User: What surface does this minibinder cover on its target, a DUF1203 domain-containing protein from Pseudomonadota?

Target: MPNSFQVVGIDYEPFQHLFSLTDEQLQERAVKRCYATESPGYPCRVSLEDASLGEELILLPFQHQPADSPYRATGPIFVRRGSQQSRSPVGELPSYVTSRLMSVRAYDAAHMMVAASVCEGKVTAAEIEGYFARDDVAYIHLHNAKQGCFSALVVRA

Starting binder: RISYEFFLAAYNYMKQGLKFLAFLKKKDPKAYKEFKKELKKQVKFFAAYLNGEKTEEELIKFFVQ

This is the structural model for those sequences.
Amino acid sequence: MPNSFQVVGIDYEPFQHLFSLTDEQLQERAVKRCYATESPGYPCRVSLEDASLGEELILLPFQHQPADSPYRATGPIFVRRGSQQSRSPVGELPSYVTSRLMSVRAYDAAHMMVAASVCEGKVTAAEIEGYFARDDVAYIHLHNAKQGCFSALVVRA
Amino acid sequence: RISYEFFLAAYNYMKQGLKFLAFLKKKDPKAYKEFKKELKKQVKFFAAYLNGEKTEEELIKFFVQ
Repeated sequence: MPNSFQVVGIDYEPFQHLFSLTDEQLQERAVKRCYATESPGYPCRVSLEDASLGEELILLPFQHQPADSPYRATGPIFVRRGSQQSRSPVGELPSYVTSRLMSVRAYDAAHMMVAASVCEGKVTAAEIEGYFARDDVAYIHLHNAKQGCFSALVVRA
Repeated sequence: RISYEFFLAAYNYMKQGLKFLAFLKKKDPKAYKEFKKELKKQVKFFAAYLNGEKTEEELIKFFVQ
């Protein structure tokens, strides 16, 4: 499929060691240990799934757009202890995306935003495919439009 | 204890949202109107937190969804 894509959670490896730290050590690193008091309500950016009730997570600032560009950005995320990085099947959206209003942000190879949409999660696949038909689109970020938070990376597949 | 770093990080989602909104203004007026409404809600919630009307926990749960 010439415009196929994958929705990908972030890598777990950089967070793994944080779960063995004390709360004092976490605080020194601007990280907070949390336990889910409801489900849904604590979505993990690694697995793209909400934590179950009582499950351990960390809350931390994450540089979801690290590029040296005007769009460089950091924002808070949750990471579930021991979560596996989500790699959705080619052309498929995870339920986390389909259940939300999406801010779709397309970037070029120079990390400049070149296209943007707001769409219901259920129709986000068509938007993504349309953007990947453009030669100037290198990758896509999804944000939750209502709350602003970073959701996921989308890559060509 | 991490309120300052979290405060800055949550604020940064709104700053990135303003850049997204500015891009939409020229490219897609319908999407601009839709997102502006959502961004206003984000700003109002953040302001309510600053005024003591929302707790830190409420702020976390609002901005990390």

Advisor: It covers several strands and neighboring loops, including a hydrophobic patch at target L59, P76 and F78, the stretch from M113 to V118, and the loop from A145 to F150. The binder's first helix supplies much of the contact. All structures and binding effects here are inferred by computation, not observed.

User: If the binder carries F6Q and L24M, what outcome do you anticipate?

Advisor: A large decline in predicted binding. In the first helix, F6 rests against target L59 and P76, while Q6 keeps only L59. M24 retains leucine's contact with target A116 and adds S117. A polar amide probably suits the hydrophobic patch poorly, though either mutation could be responsible.

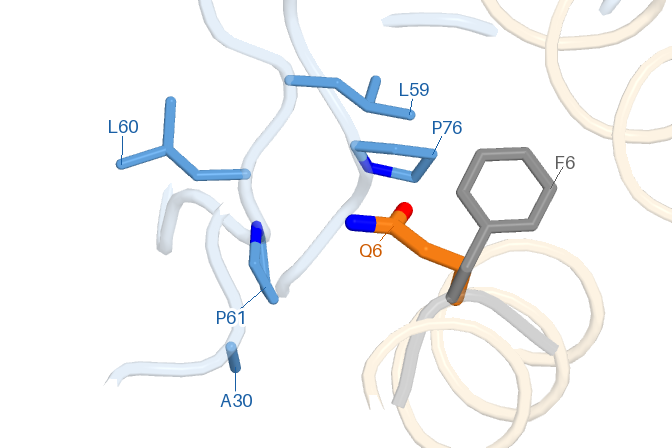
Binder F6Q near target L59, P61 and P76, with the old side chain gray, the new one orange and target residues blue. Here and below, any dashes link polar atoms that lie close in one sampled model; a bond that most other predictions lack is treated as absent in the text.

User: Tell me whether the E5D, F62V design gains or loses predicted affinity.

Advisor: It is predicted to lose a great deal. Binder E5, in the first helix, touches target A30, and F62, in the third, touches target Q147. Both replacements are shorter, but this design cannot be placed reliably, so its contacts are unknown.

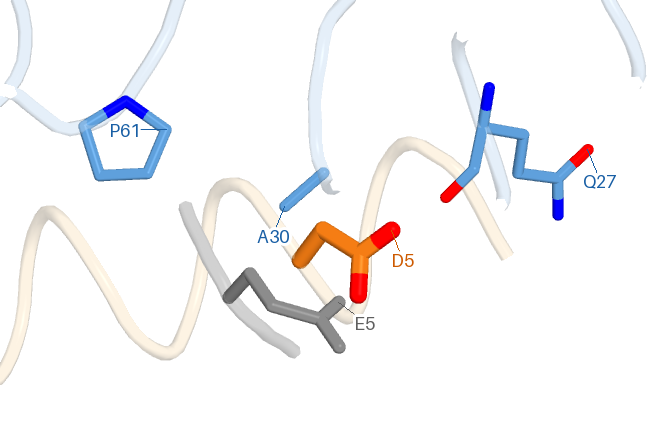
Binder E5D with target Q27, A30 and P61.

User: Could you check whether A10I with E38L gives the target a stronger predicted partner?

Advisor: Yes, a stronger one is predicted, and it becomes the working design. In the first helix, A10 only grazes target P76, whereas I10 packs against it. In the second, L38 keeps glutamate's contact with target K146 and adds A145. The extra nonpolar packing plausibly outweighs contacts lost elsewhere, though neither mutation can be credited alone.

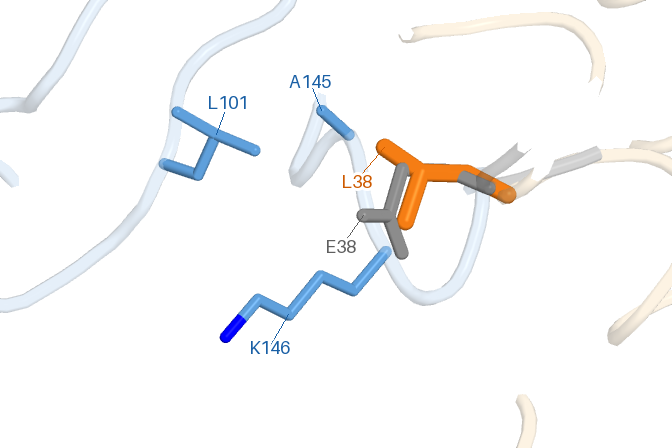
Binder E38L with target L101, A145 and K146.

User: What happens to binding with R1I and V64Q?

Advisor: It is predicted to deteriorate. Binder position 1 goes from no steady contact to brushing target Q27. In the binder's tail, V64 nestles among target L59, P76, I77 and F78; Q64 keeps only F78 of these and hydrogen-bonds to Y42. That bond may not repay the lost hydrophobic packing.

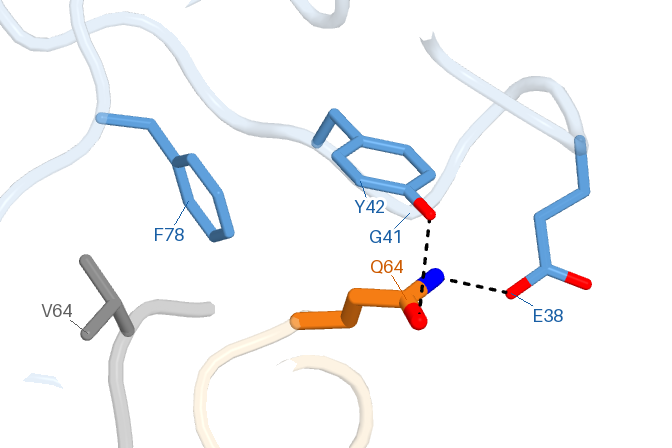
Binder V64Q with target G41, Y42 and F78, the old binder overlaid on the new pose.

User: What's the verdict on Q16K with K61E?

Advisor: Unfavorable: much weaker predicted binding. Binder Q16, in the first helix, lies against target Y71 and A73, while K61, in the third, forms a salt bridge with target E38. Reversing that charge could cause repulsion, but no dependable structure emerges to show it.

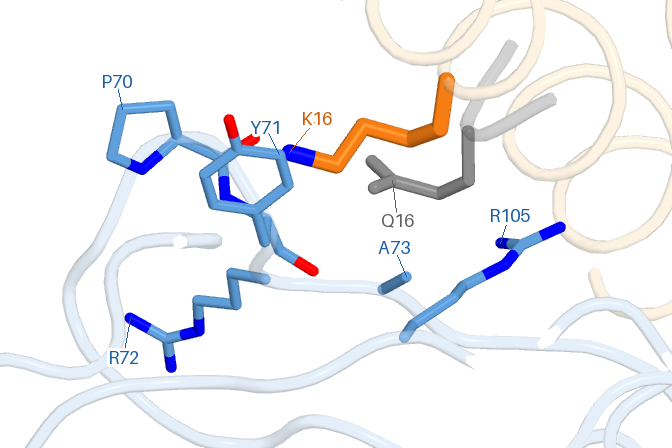
Binder Q16K overlaid on the earlier design's pose, with target Y71, A73 and R105.

User: After A9Y and Q16I, is the binder expected to bind more or less avidly?

Advisor: Far less avidly, by prediction. In the first helix, A9 fits against target P61, T74, G75 and P76; Y9 keeps only P61 and T74. I16 holds target A73 but loses Y71. Tyrosine may be too bulky here, although its effect is not isolated.

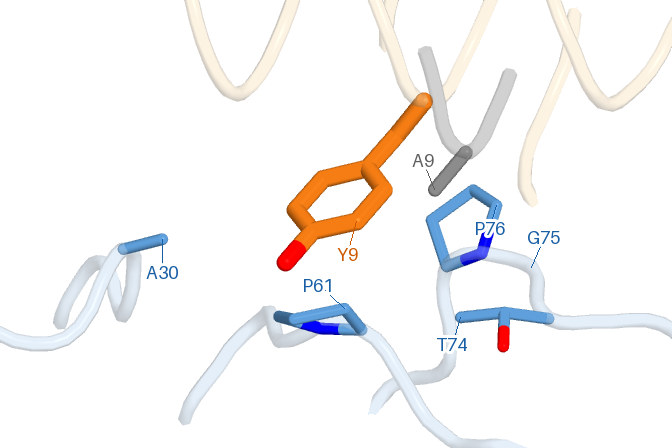
Binder A9Y with target P61, T74, G75 and P76.

User: What would you anticipate from F6V, Y13H and F23D together?

Advisor: A steep decline in computed binding. Along the first helix, V6 keeps target L59 but trades P61 and P76 for L60. Y13 hydrogen-bonds to the backbone of target P76 and F150; H13 bonds to the Q147 backbone instead and leaves P76. F23 covers target M113 through A116, which D23 gives up for a hydrogen bond to Y71. Lost packing at any of these sites could contribute.

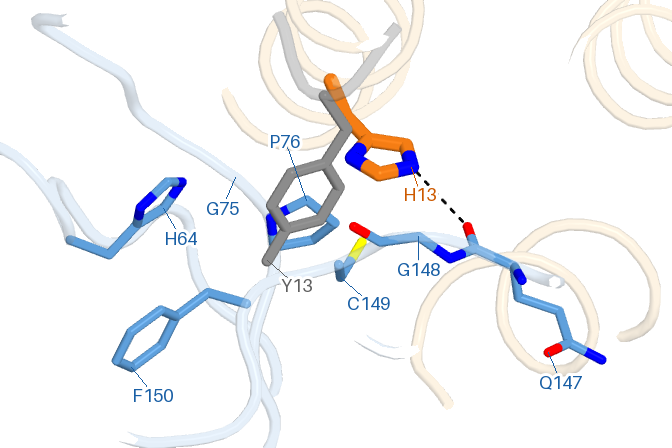
Binder Y13H with target P76, Q147 and F150.

User: Does the N12E, L24Y design gain or lose modelled affinity?

Advisor: Modelled affinity drops sharply. In the first helix, N12 hardly reaches target T74, and L24 sits on target A116. Tyrosine might crowd that strand, but the new arrangement is too uncertain for contacts to explain the result.

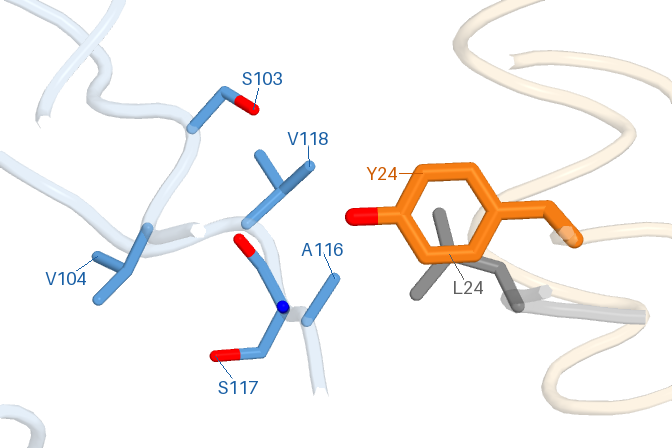
Binder L24Y with target A116, S117 and V118.

User: Do R1K and Q16F make a stronger predicted partner than the working design?

Advisor: No, a weaker one is predicted. Neither residue at binder position 1 makes steady contact. F16 keeps target Y71 and A73 and adds H64, R105 and H143, while binder Q42 stops packing against target Q147. These contacts do not clearly explain the decline.

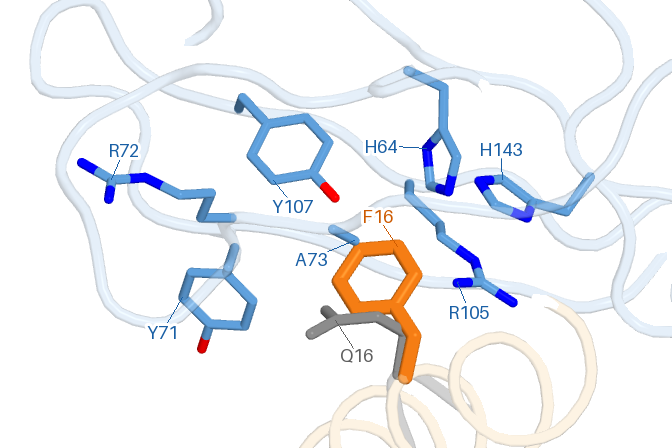
Binder Q16F with target H64, Y71, A73, R105 and H143.

User: What happens when the binder carries I2V and Q65N?

Advisor: Predicted binding stays about level, so the working design stands. Binder position 2 has no lasting contact either way. At the other end, N65 still touches target Q147, exchanging a backbone hydrogen bond to target N144 for bonds to Y96 and R100, perhaps an even trade.

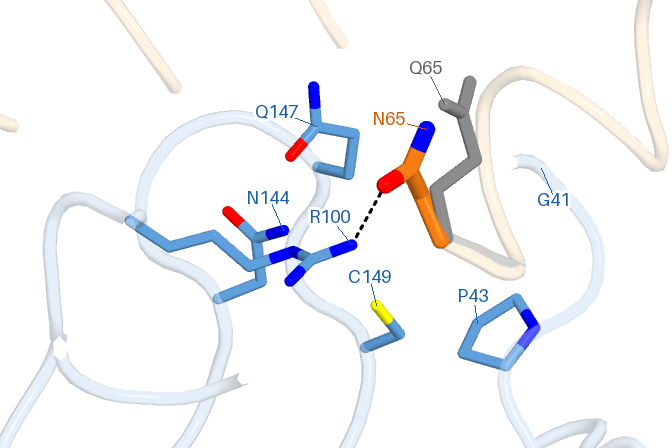
Binder Q65N with target R100, N144 and Q147.

User: What's the binding verdict on R1N with F63Y?

Advisor: Indifferent: no real change is predicted, and neither mutation is kept. Binder position 1 remains unengaged. In the third helix, both F63 and Y63 merely skim target Q147 and C149, so the added hydroxyl probably matters little.

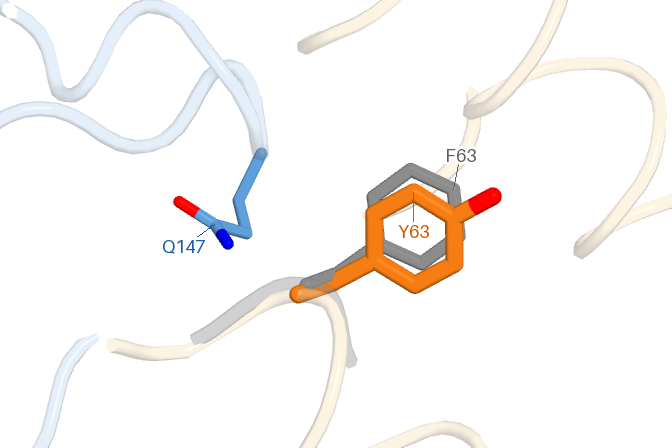
Binder F63Y with target Q147.

User: After Y13K, L38I and Q65E, is modelled binding more or less avid?

Advisor: Much less avid, the predictions suggest. K13 bonds to the target's Q147 backbone but loses tyrosine's hold on G75, P76 and F150. I38 keeps leucine's partners. E65 gains a salt bridge with target R100 but approaches the like-charged D50. Binder I10 and Q42 also lose contacts, so the cause may be shared.

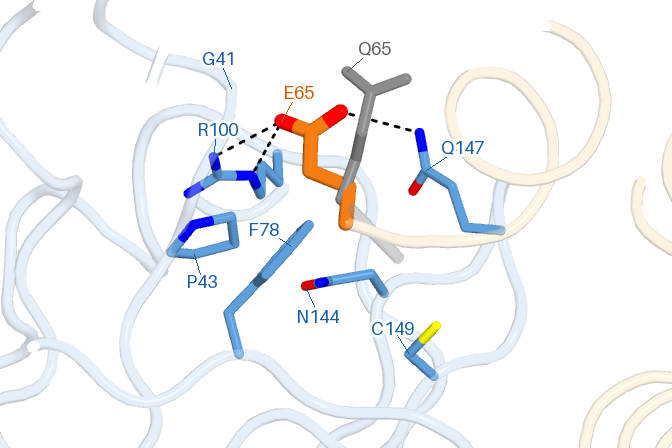
Binder Q65E with target P43, R100, N144 and Q147.

User: What outcome would you expect from I10M and L38N?

Advisor: A large predicted decline. M10 still touches target P76, but N38 keeps only target K146, losing A145, and binder Q42 loses its hydrogen bond to that same alanine. This suggests position 38 benefits from a nonpolar side chain, though methionine may also contribute.

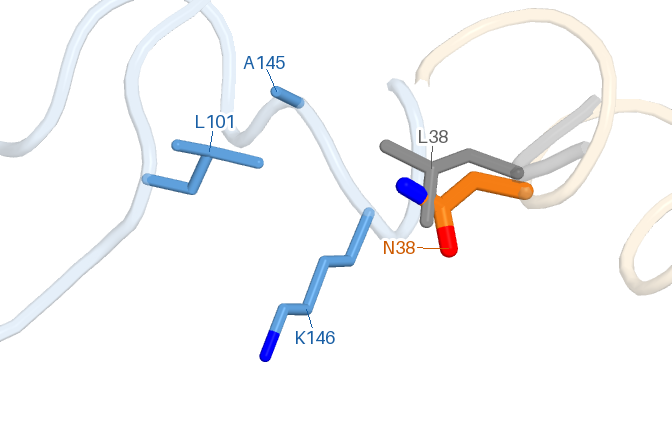
Binder L38N with target L101, A145 and K146.

User: Tell me whether I10L with Q42I gains or loses computed affinity.

Advisor: It loses computed affinity heavily. Binder I10 packs against target P76, and Q42, in the second helix, hydrogen-bonds to the backbone of target A145 and K146. An isoleucine side chain cannot make those bonds, a plausible cause, but this design has no trustworthy placement to confirm it.

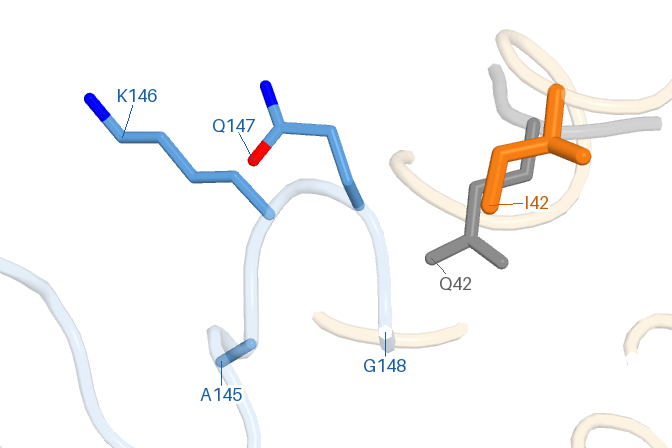
Binder Q42I with target A145, K146 and Q147.

User: Could you check whether Y13F with Q16E makes a stronger predicted partner?

Advisor: No, a far weaker one is predicted. F13 retains most of tyrosine's packing but, lacking the hydroxyl, loses the bonds to the target's P76 and F150 backbone. E16 keeps target A73 and loses Y71. Leaving backbone groups without a polar partner may be costly, though the two mutations are not separated.

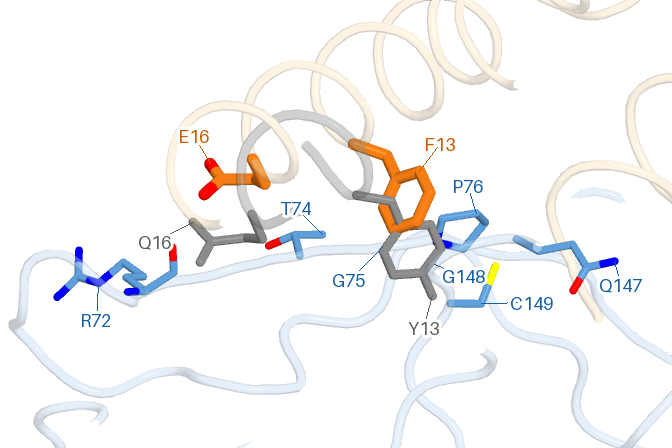
Binder Y13F and Q16E with target R72, G75, P76 and C149.

User: What happens to binding with F6I, Y13Q and Q16S?

Advisor: It is predicted to improve, and all three join the working design. I6 stays on target L59 and P61, exchanging P76 for L60. S16 replaces packing against target Y71 and A73 with a hydrogen bond to R105. Q13 gives up tyrosine's hydrogen bonds but bonds to the target's Q147 backbone while still touching P76, G148 and C149. Histidine, lysine and phenylalanine each miss either the bond or P76, so having both may matter, though no mutation here is isolated.

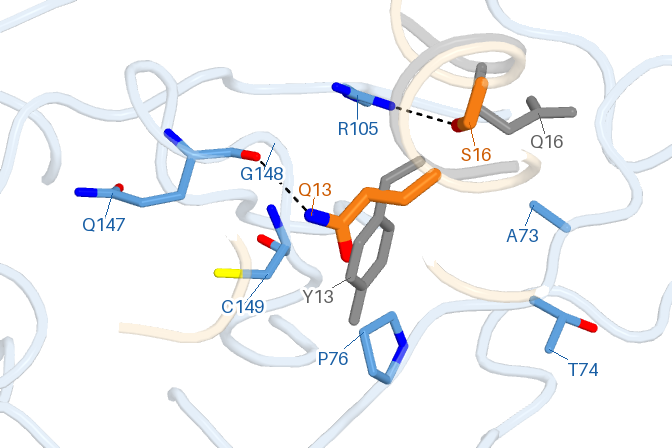
Binder Y13Q and Q16S with target P76, R105, Q147 and C149.

User: Which design comes out best overall?

Advisor: The predictions favor the one carrying F6I, A10I, Y13Q, Q16S and E38L, and its interface is modelled with confidence.

Final binder: RISYEIFLAIYNQMKSGLKFLAFLKKKDPKAYKEFKKLLKKQVKFFAAYLNGEKTEEELIKFFVQ

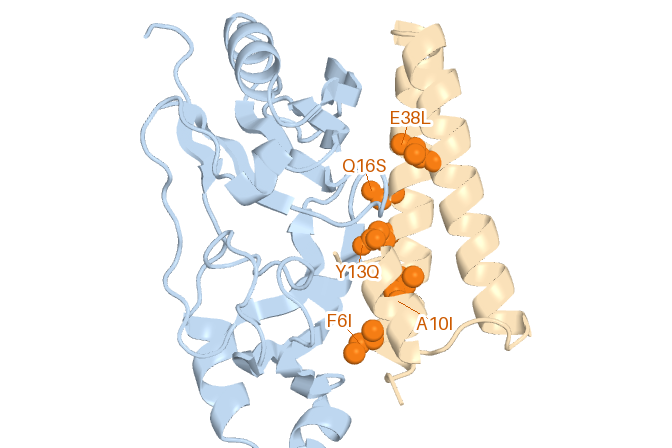
The whole final complex, with the target pale blue, the binder pale orange and side chains that differ from the start as orange spheres.

User: What does this target want from a binder?

Advisor: The predictions favor hydrophobic side chains at binder positions 6, 10, 60 and 64 over the target patch around L59, P76 and F78, with a small alanine at position 9. Binder F20, F23, L24 and F35 cover the target's M113 to V118 stretch, and L38 meets target A145 and K146.

The favored polar residues have specific partners. Binder Q13 and Q42 bond to the backbone of the target's A145 to Q147 segment, S16 reaches target R105, and K61 pairs with target E38. Binder positions 1, 2, 63 and 65 appear to tolerate some substitution.

Because the mutations come in groups, individual rules remain inferences. With that caution, the predictions argue against polar residues at binder positions 6, 23, 38 and 64, bulky rings at 9, 16 and 24, charge reversal at 61, and side chains that cannot hydrogen-bond at 13 and 42.